Substitutions in a minibinder directed at a PadR family transcriptional regulator

The starting design is a 63-residue, three-helix minibinder modelled against a PadR family transcriptional regulator from Chloroflexota. Every structure and every effect on binding described here is a computed prediction, not a measurement.

Target sequence, which may be one domain of the protein: MNTLAYILLGMLAREPLSGYDLVTLLKKHFGPFWAISHTQIYPALAQLVEAGFTTYQIIEQQAKRPDKKIYQITEAGQVALRAWVESSTSPAIIRDEFLLKAYSLWVADPKHMQAIFREQIALHQERLSMHEQELDAKRTKYLAMSQGNSESLAMAELIFKYTIGYEQNYISWCNDVLHYLEQHEEAHRGEEE

Starting binder sequence: LTPRERALIERIIDIIMKIIGKDTPKQRADYRQYLEGMDEEELIKYLAMVIEEYRNGKGNYNY

In silico complex, binder last:
């Protein structure tokens, strides 16, 4: 089974969900740090059902509508999920082209690159705000639902803390570069005179 | 299924087939069965997500 199947399995371990709920929550919870293929969700669900790791109940809907499937994890699925979580994972390799461009920043026009870095700061500030809003919304939802799965909530908060910290560090780095460019532009202008 | 819901489902499937790069009657039937469990509001939101994925994949093509 691939990583997407195990992610879906982990979501179903928290609560039963429809196929639509899985698509929506997958983007919401994992979109910030995992490239999601929405087209692969159905094949992954079908594989989980065939393997006996999930099952579904059919919920009759209004007239003229096909019934809705609500998926849930099985005992075999919980065992498989635990084994996957406990398995070894190599550290991720960062693939950020913008960082690589910064290696050769000295060949570019400083004023142009200042605008580029200001744009990057704005983009990452927007992402940071979205992560903070999502964390607040999740806390409110769990308090309202009175769920007894406090460990799952704590882990979700720690993961959001990681993504928030990533954006804050990126913004800090962009500011350091921007201040460097501003200082060297002033020194360069002074030299030309 | 309403006529609008059928139209949304077929549009979503058309885009999925383009993303996958293969288009067979079996794949269309399988995806159709999966999508038929969604109401109109859910189908509209799913369509938006699939369109976004298609555009992102197209923007990632080395051209």
């Amino acid at each position: 089974m691939n990583t997407l199947a195990y992610i879906l399995l982990g979501m179903l371990a928290r609560e039963p969900l429809s196929g639509y709920d899985l698509v929506t929550l997958l983007k919401k919870h994992f979109g910030p740090f995992w490239a999601i293929s929405h087209t692969q969700i159905y094949p992954a669900l079908a594989q989980l059902v065939e393997a006996g790791f999930t099952t579904y109940q059919i919920i009759e809907q209004q007239a003229k509508r096909p019934d809705k499937k609500i998926y849930q994890i099985t005992e075999a699925g919980q065992v498989a999920l635990r084994a996957w979580v406990e398995s070894s994972t190599s550290p991720a390799i960062i693939r950020d082209e913008f960082l690589l461009k910064a290696y050769s920043l000295w060949v570019a026009d400083p004023k142009h690159m200042q605008a580029i870095f200001r744009e990057q700061i704005a983009l990452h500030q927007e992402r940071l705000s979205m992560h903070e809003q999502e964390l607040d919304a999740k806390r409110t939802k769990y308090l309202a639902m009175s769920q007894g799965n406090s460990e799952s909530l704590a882990m979700a908060e720690l993961i959001f803390k990681y993504t928030i910290g990533y954006e804050q560090n990126y913004i800090s780095w962009c500011n350091d570069v921007l201040h460097y460019l501003e200082q060297h532009e002033e020194a360069h202008r002074g030299e030309e005179e | 299924l309403t006529p609008r819901e059928r139209a949304l489902i077929e549009r979503i499937i058309d885009i999925i087939m383009k993303i996958i790069g293969k288009d067979t009657p079996k794949q269309r039937a399988d995806y159709r069965q999966y999508l038929e469990g969604m109401d109109e509001e859910e189908l509209i939101k799913y369509l938006a997500m699939v369109i976004e994925e298609y555009r992102n994949g197209k923007g990632n093509y080395n051209y």

Binder helix 1 rests I16 and I19 against target T39, while helix 2 brings D30, Y31 and Y34 to target Y42. Binder M38, in the following loop, lies against target Y20, and helix 3 runs from there past target V23 and K27 to S37 and H38. Binder E5, E42 and E52 form salt bridges with target R65, K68 and K27, respectively. Each step is compared with the parent sequence, the best design at that point.

Step 1, E36M in helix 2, is predicted to be tolerated, and the parent sequence stays as it is. Methionine lies against target P66 just as glutamate does. Both offer methylene groups to the proline ring, so the charge appears to matter little for this contact.

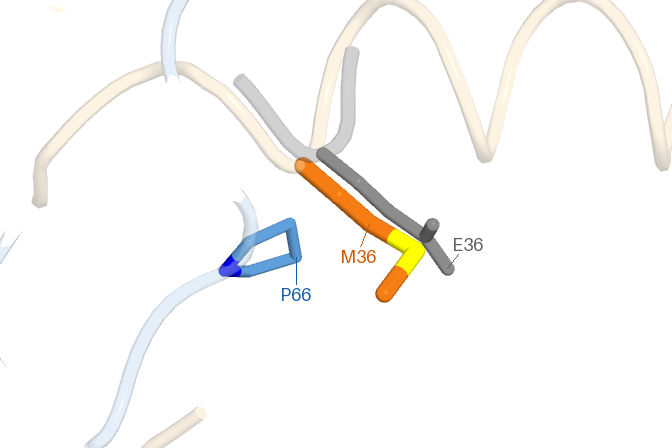
Binder E36M beside target P66, with the old side chain in gray, the new one in orange and the target in blue. The close-ups each come from a single predicted structure, whose polar contacts are dashed; the text counts only contacts that most of the models share.

Step 2 combines Y46I and E53Y in helix 3 and is computed to be unfavorable, so neither is kept. In the parent sequence, both binder residues hydrogen-bond to the backbone of target H38, and E53 also bonds to target S37. The variant cannot be placed reliably on the target. Isoleucine lacks a hydroxyl and tyrosine is much bulkier than glutamate, so either substitution could disturb this polar patch.

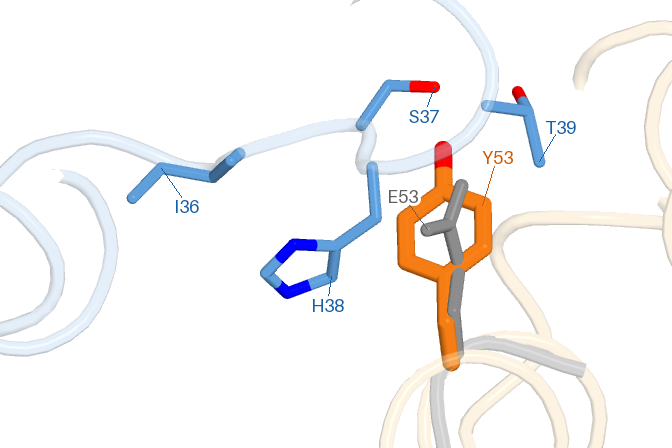
Binder E53Y, laid onto the earlier design's pose, with target I36, S37, H38 and T39.

In step 3, D30G, D39E and E53S are together predicted to be tolerated, but are not adopted. Glycine in helix 2 gives up most of the contact with target Y42, while the longer loop residue E39 reaches target R65. Binder S53 loses the glutamate's hydrogen bonds and only grazes target H38. The contacts do not explain why these losses cost so little, although the substitutions may offset one another.

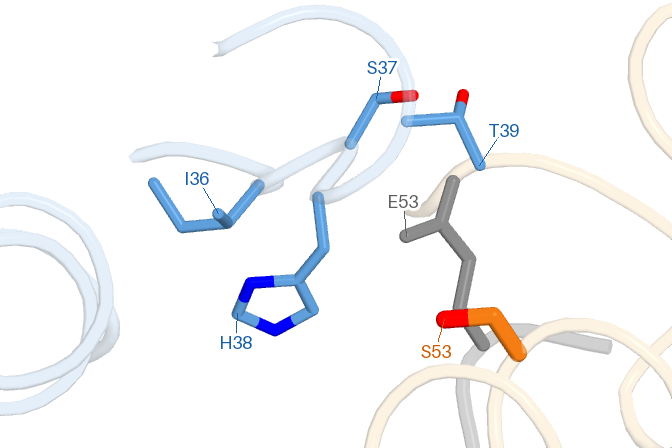
Binder E53S with target I36, S37, H38 and T39.

The pairing of D30N and D39E in step 4 is computed to be neutral, leaving the parent sequence in place. Asparagine is close to aspartate in shape and keeps the packing against target Y42, which suggests that this contact needs no negative charge. Binder E39 this time only skims target Q61 and R65.

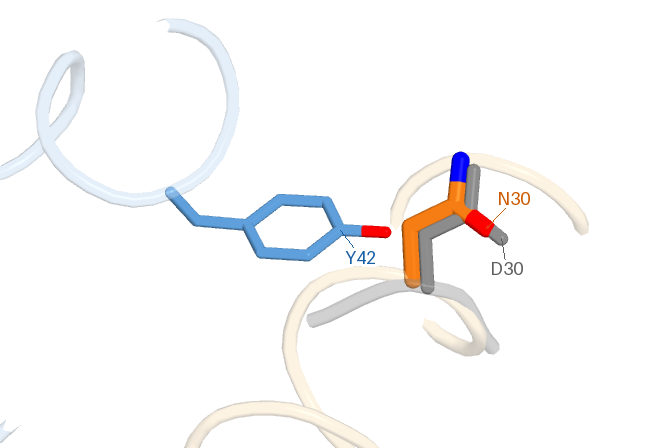
Binder D30N beside target Y42.

Step 5 introduces I16Y in helix 1 and Y46R in helix 3, a pair that is predicted to be damaging and is discarded. Binder I16 had rested on target T39, and binder Y46 had bonded to the backbone of target H38. The variant has no dependable placement. Crowding by the new ring and loss of the old one are both plausible causes.

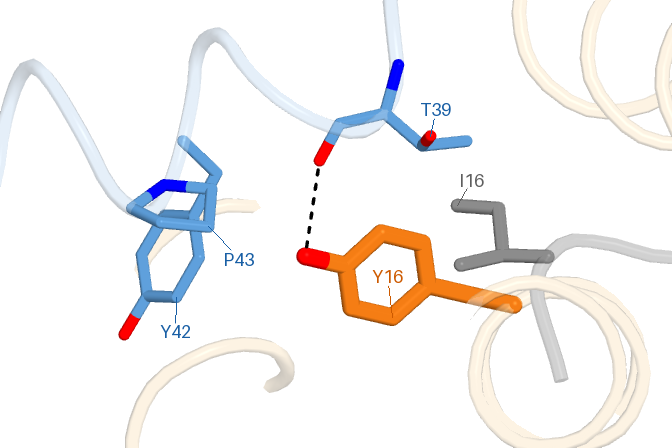
Binder I16Y with target T39, Y42 and P43.

K45F, in step 6, is predicted to be tolerated and is not carried forward. The helix 3 lysine lies along target Y20, and phenylalanine keeps that contact while also reaching target T24. The added contact brings no evident benefit, so covering more of the target is not enough in itself.

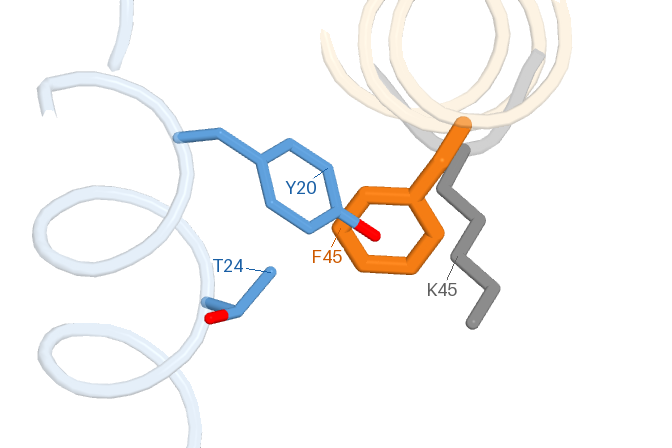
Binder K45F with target Y20 and T24.

Step 7, M38F, is computed to be favorable and enters the parent sequence. In the loop between helices 2 and 3, methionine touches target Y20 and bonds through its backbone to target R65. Phenylalanine packs against both G19 and Y20 of the target, though the backbone bond is absent from this model. Glycine leaves the target's main chain exposed, and a flat, rigid ring probably covers that surface better than a flexible methionine does.

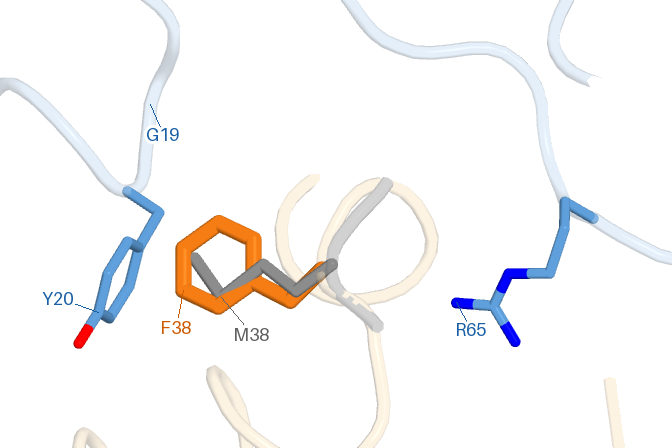
Binder M38F with target G19, Y20 and R65.

Step 8 makes Y31H, F38P and E53R, which together are predicted to be severely damaging and are dropped. Binder Y31 had bonded to the backbone of target T39 and lain against target Y42 and P43. Binder F38 had covered target G19 and Y20, and binder E53 had engaged target S37 and H38. With three parts of the interface altered at once and no trustworthy model of the complex, the loss cannot be assigned to one substitution.

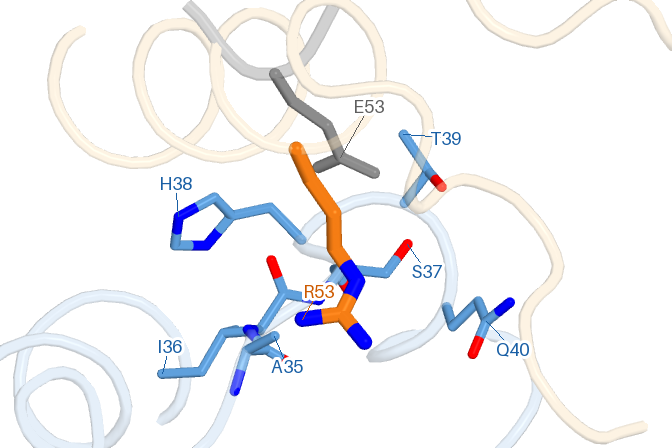
Binder E53R, laid onto the earlier design's pose, with target residues A35 through Q40.

In step 9, E53N alone is computed to be unfavorable, and glutamate stays. The variant's position is too uncertain to show new contacts. Asparagine is shorter and uncharged, and may fail to reproduce the bonds to target S37 and H38. That explanation is incomplete, because serine also loses them and is tolerated in step 3, albeit with other substitutions and an earlier parent sequence.

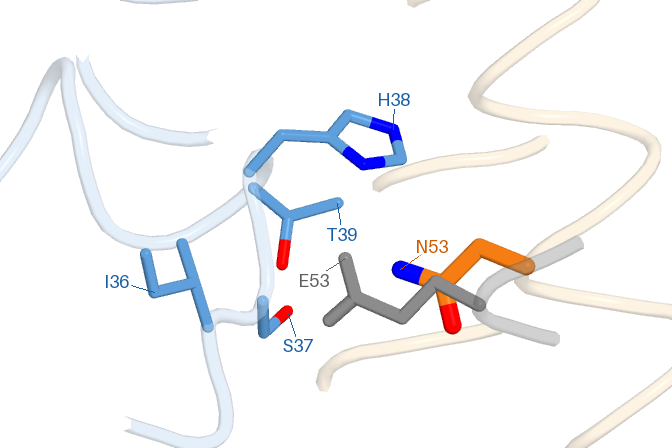
Binder E53N with target I36, S37, H38 and T39.

Y34H and Y63F, made together in step 10, are predicted to be damaging and are not retained. Histidine in helix 2 still meets target Y42, but loses the tyrosine's packing and hydrogen bond at target G19. Nearby, binder Y31 comes away from target Y42 and P43. There are gains too: the binder's terminal residue, previously without a stable partner, reaches target Y162 and Y166, and binder I20, G37 and M49 pick up target T39, Q61 and T24, respectively. The losses around helix 2 seem to outweigh them.

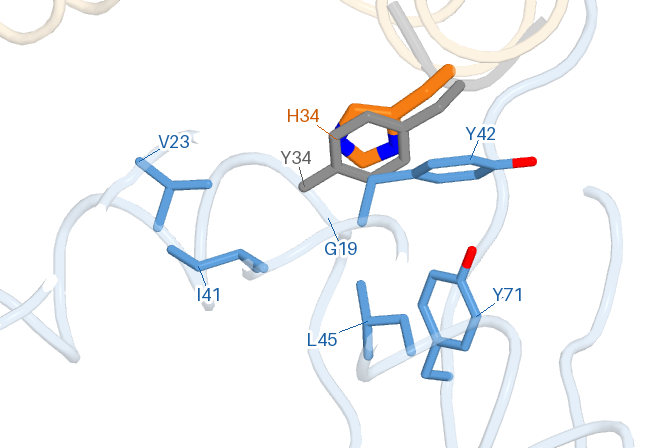
Binder Y34H with target G19, V23, I41, Y42, L45 and Y71.

Step 11, comprising E36K, E40D and E42Y, is computed to be strongly unfavorable, and the parent sequence stands. Binder E36 had only brushed target P66 and binder E40 had no lasting contact, whereas binder E42 had lain against target Y20 and paired with target K68. No reliable arrangement emerges for the variant. Removing two negative charges and adding a positive one may suit the region around target R65 and K68 poorly, but the individual effects are unresolved.

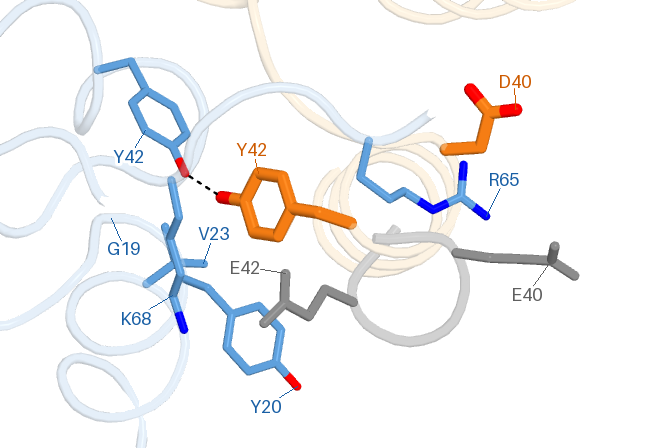
Binder E42Y and E40D with target G19, Y20, V23, Y42, R65 and K68.

Step 12 pairs G37E with M49L and is predicted to be advantageous, so both join the parent sequence. Glycine at the end of helix 2 had only glancing contacts with target Q61, D67 and K68. Glutamate lies against K68 and K69 in a target strand and hydrogen-bonds to the K69 backbone, placing an acid beside two lysines. In helix 3, leucine keeps the contact with target H38 and exchanges target V23 for K27. Binder V50 and E53 now meet target T39 as binder I19 leaves it, and binder Y34 stops packing against target G19. The strand contact is an attractive explanation, although neither substitution is tested alone.

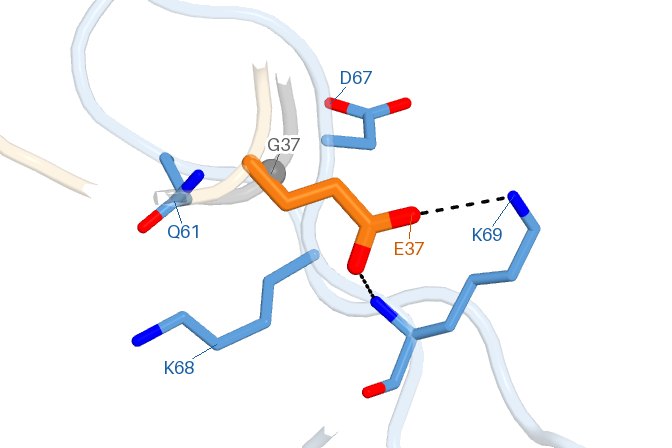
Binder G37E with target Q61, D67, K68 and K69.

In step 13, K58F is computed to be neutral and is not taken up. Neither lysine nor phenylalanine at this helix 3 position makes a persistent contact with the target, which probably explains why so large a chemical change has so little effect.

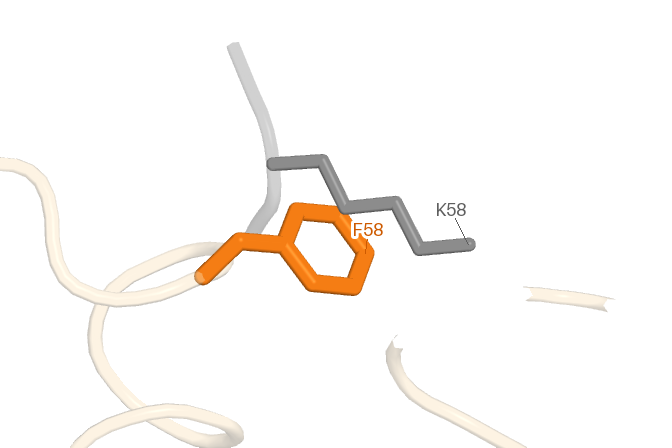
Binder K58F, with no target residue near enough to be drawn.

Step 14 places D30Q, Y34A and E36P in helix 2; the set is predicted to be severely damaging and is rejected. Binder residue 30 moves from target Y42 to P43, the alanine still touches target Y42, and the proline just grazes target R65 and P66. The whole binder shifts, restoring its I19 contact with target T39 but separating its E37 from target K69 and its F38 from target G19. Removal of a large ring could cause this, as could proline, which lacks the backbone NH used in helical hydrogen bonding.

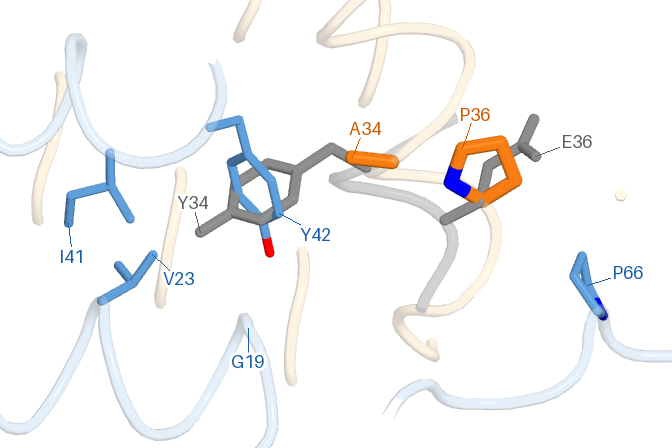
Binder Y34A and E36P with target G19, V23, I41, Y42 and P66.

Together, Y34W, K45N and R55E in step 15 are computed to be favorable, and all three pass into the parent sequence. Where binder Y34 packed only against target Y42, tryptophan spans target G19, V23, I41 and Y42. Binder N45 replaces the lysine's packing against target Y20 with a hydrogen bond, and binder position 55 has no stable contact before or after. The larger indole plausibly fills this mostly nonpolar site better, consistent with the results for smaller residues in steps 10 and 14, but none of these steps isolates position 34.

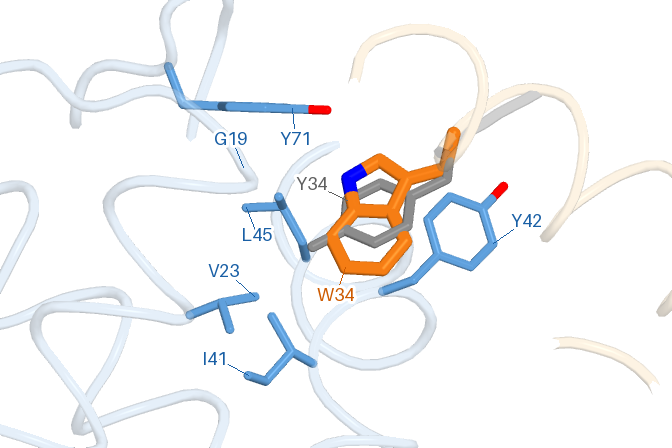
Binder Y34W with target G19, V23, I41, Y42, L45 and Y71.

Step 16 makes E37W, N45S and E53R, and is predicted to be highly damaging, so none is kept. Binder W37 spreads over target I58, D67, K68 and K69, but forfeits the hydrogen bond and salt bridge that glutamate now makes with target K69. Binder S45 preserves a hydrogen bond to target Y20. Binder E53 had bonded to target S37 and T39 and to the backbone of target H38 and T39, whereas arginine, a donor in place of an acceptor, hardly engages this segment. Binder Y46 and V50 also lose their links to it, and binder F38 loses its backbone bond to target R65. The lost polar contacts probably outweigh the new packing and a regained salt bridge between binder E42 and target K68.

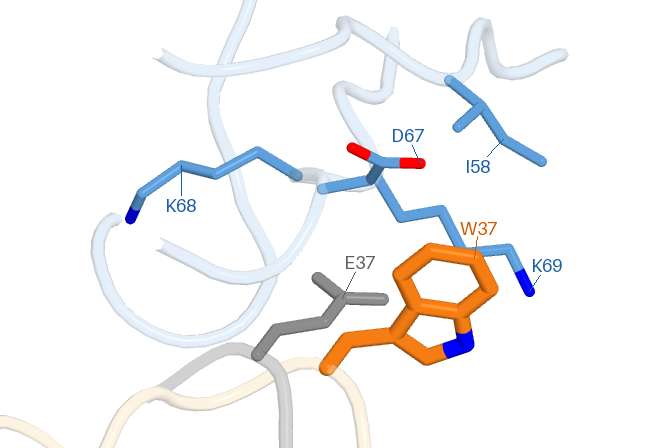
Binder E37W with target I58, D67, K68 and K69.

Y46A, the single substitution of step 17, is computed to be strongly unfavorable, and tyrosine is retained. Its ring lies against target V23 and it hydrogen-bonds to the backbone of target H38; alanine reaches neither. Target T39 also loses its packing with binder V50 and its hydrogen bonds with binder E53, although binder E42 again pairs with target K68. The tyrosine therefore appears both to make its own contacts and to seat the rest of helix 3.

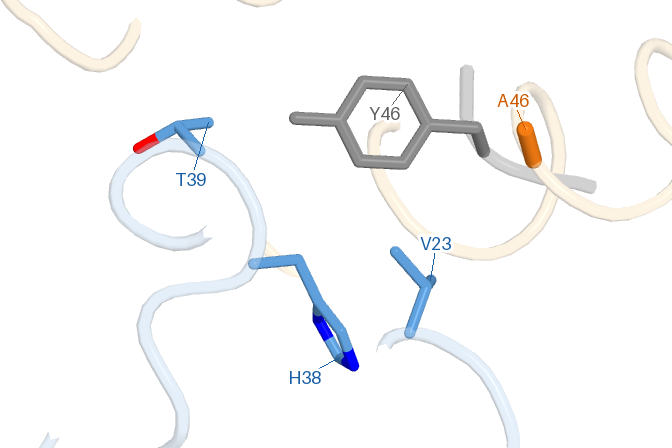
Binder Y46A with target V23, H38 and T39.

In step 18, F38Y is predicted to be severely damaging, and the parent sequence is unchanged. Tyrosine still lies against target Y20, but the backbone bond to target R65 disappears. Binder D30 and Y31 lose their packing against target Y42, and binder W34 leaves target G19, while the salt bridge from binder E42 to target K68 returns. Only a hydroxyl has been added, which suggests that the site lacks either room or a polar partner for it.

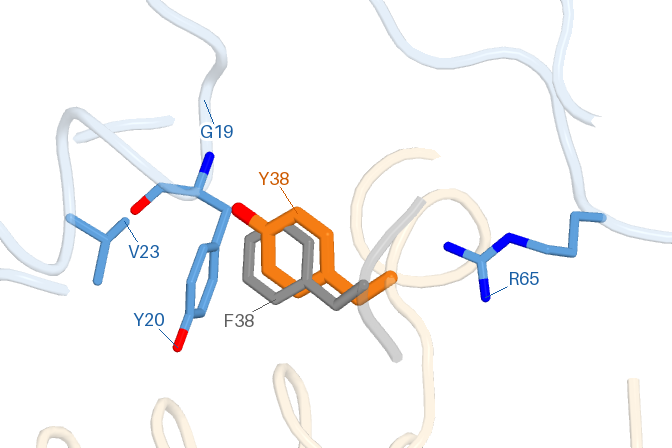
Binder F38Y with target G19, Y20, V23 and R65.

The best design overall is that of step 15, carrying Y34W, G37E, M38F, K45N, M49L and R55E. It is computed to be far more favorable than the starting design, and its interface is predicted with confidence.

Final binder sequence: LTPRERALIERIIDIIMKIIGKDTPKQRADYRQWLEEFDEEELINYLALVIEEYENGKGNYNY

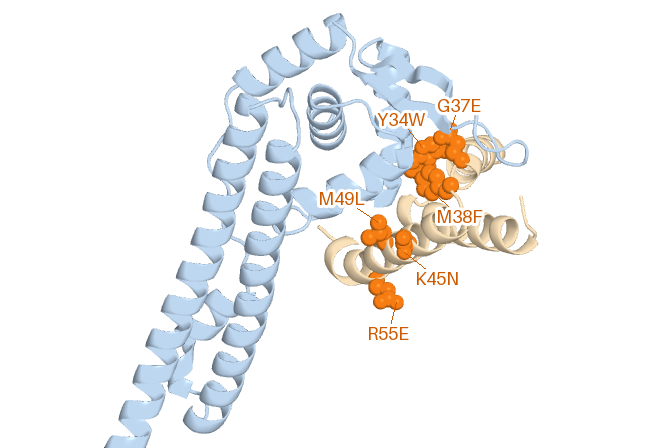
The final complex, with the target in pale blue, the binder in pale orange and side chains that differ from the start as orange spheres.

The predictions favor a binder with an aromatic center flanked by acidic groups. The clearest evidence is for phenylalanine at binder position 38, against target Y20, and tyrosine at 46, bridging target V23 and the H38 backbone. Combined substitutions also support tryptophan at binder 34 among target G19, V23, I41 and Y42, tyrosine at 31 against target Y42 and P43, and glutamate at 37 beside target K68 and K69. Glutamate is preferred at binder 53, facing target S37 to T39, although serine is tolerated in one combination. Binder N45 and L49 accompany gains without separate evidence.

The predictions disfavor an added hydroxyl at binder 38, truncation at 46 and asparagine at 53. Variants with smaller residues at 34, arginine or tyrosine at 53, proline at 36 or 38, or tyrosine at 42 also fare poorly, always alongside other substitutions. Extra hydrophobic surface at binder positions 36, 45 or 58 brings no predicted benefit.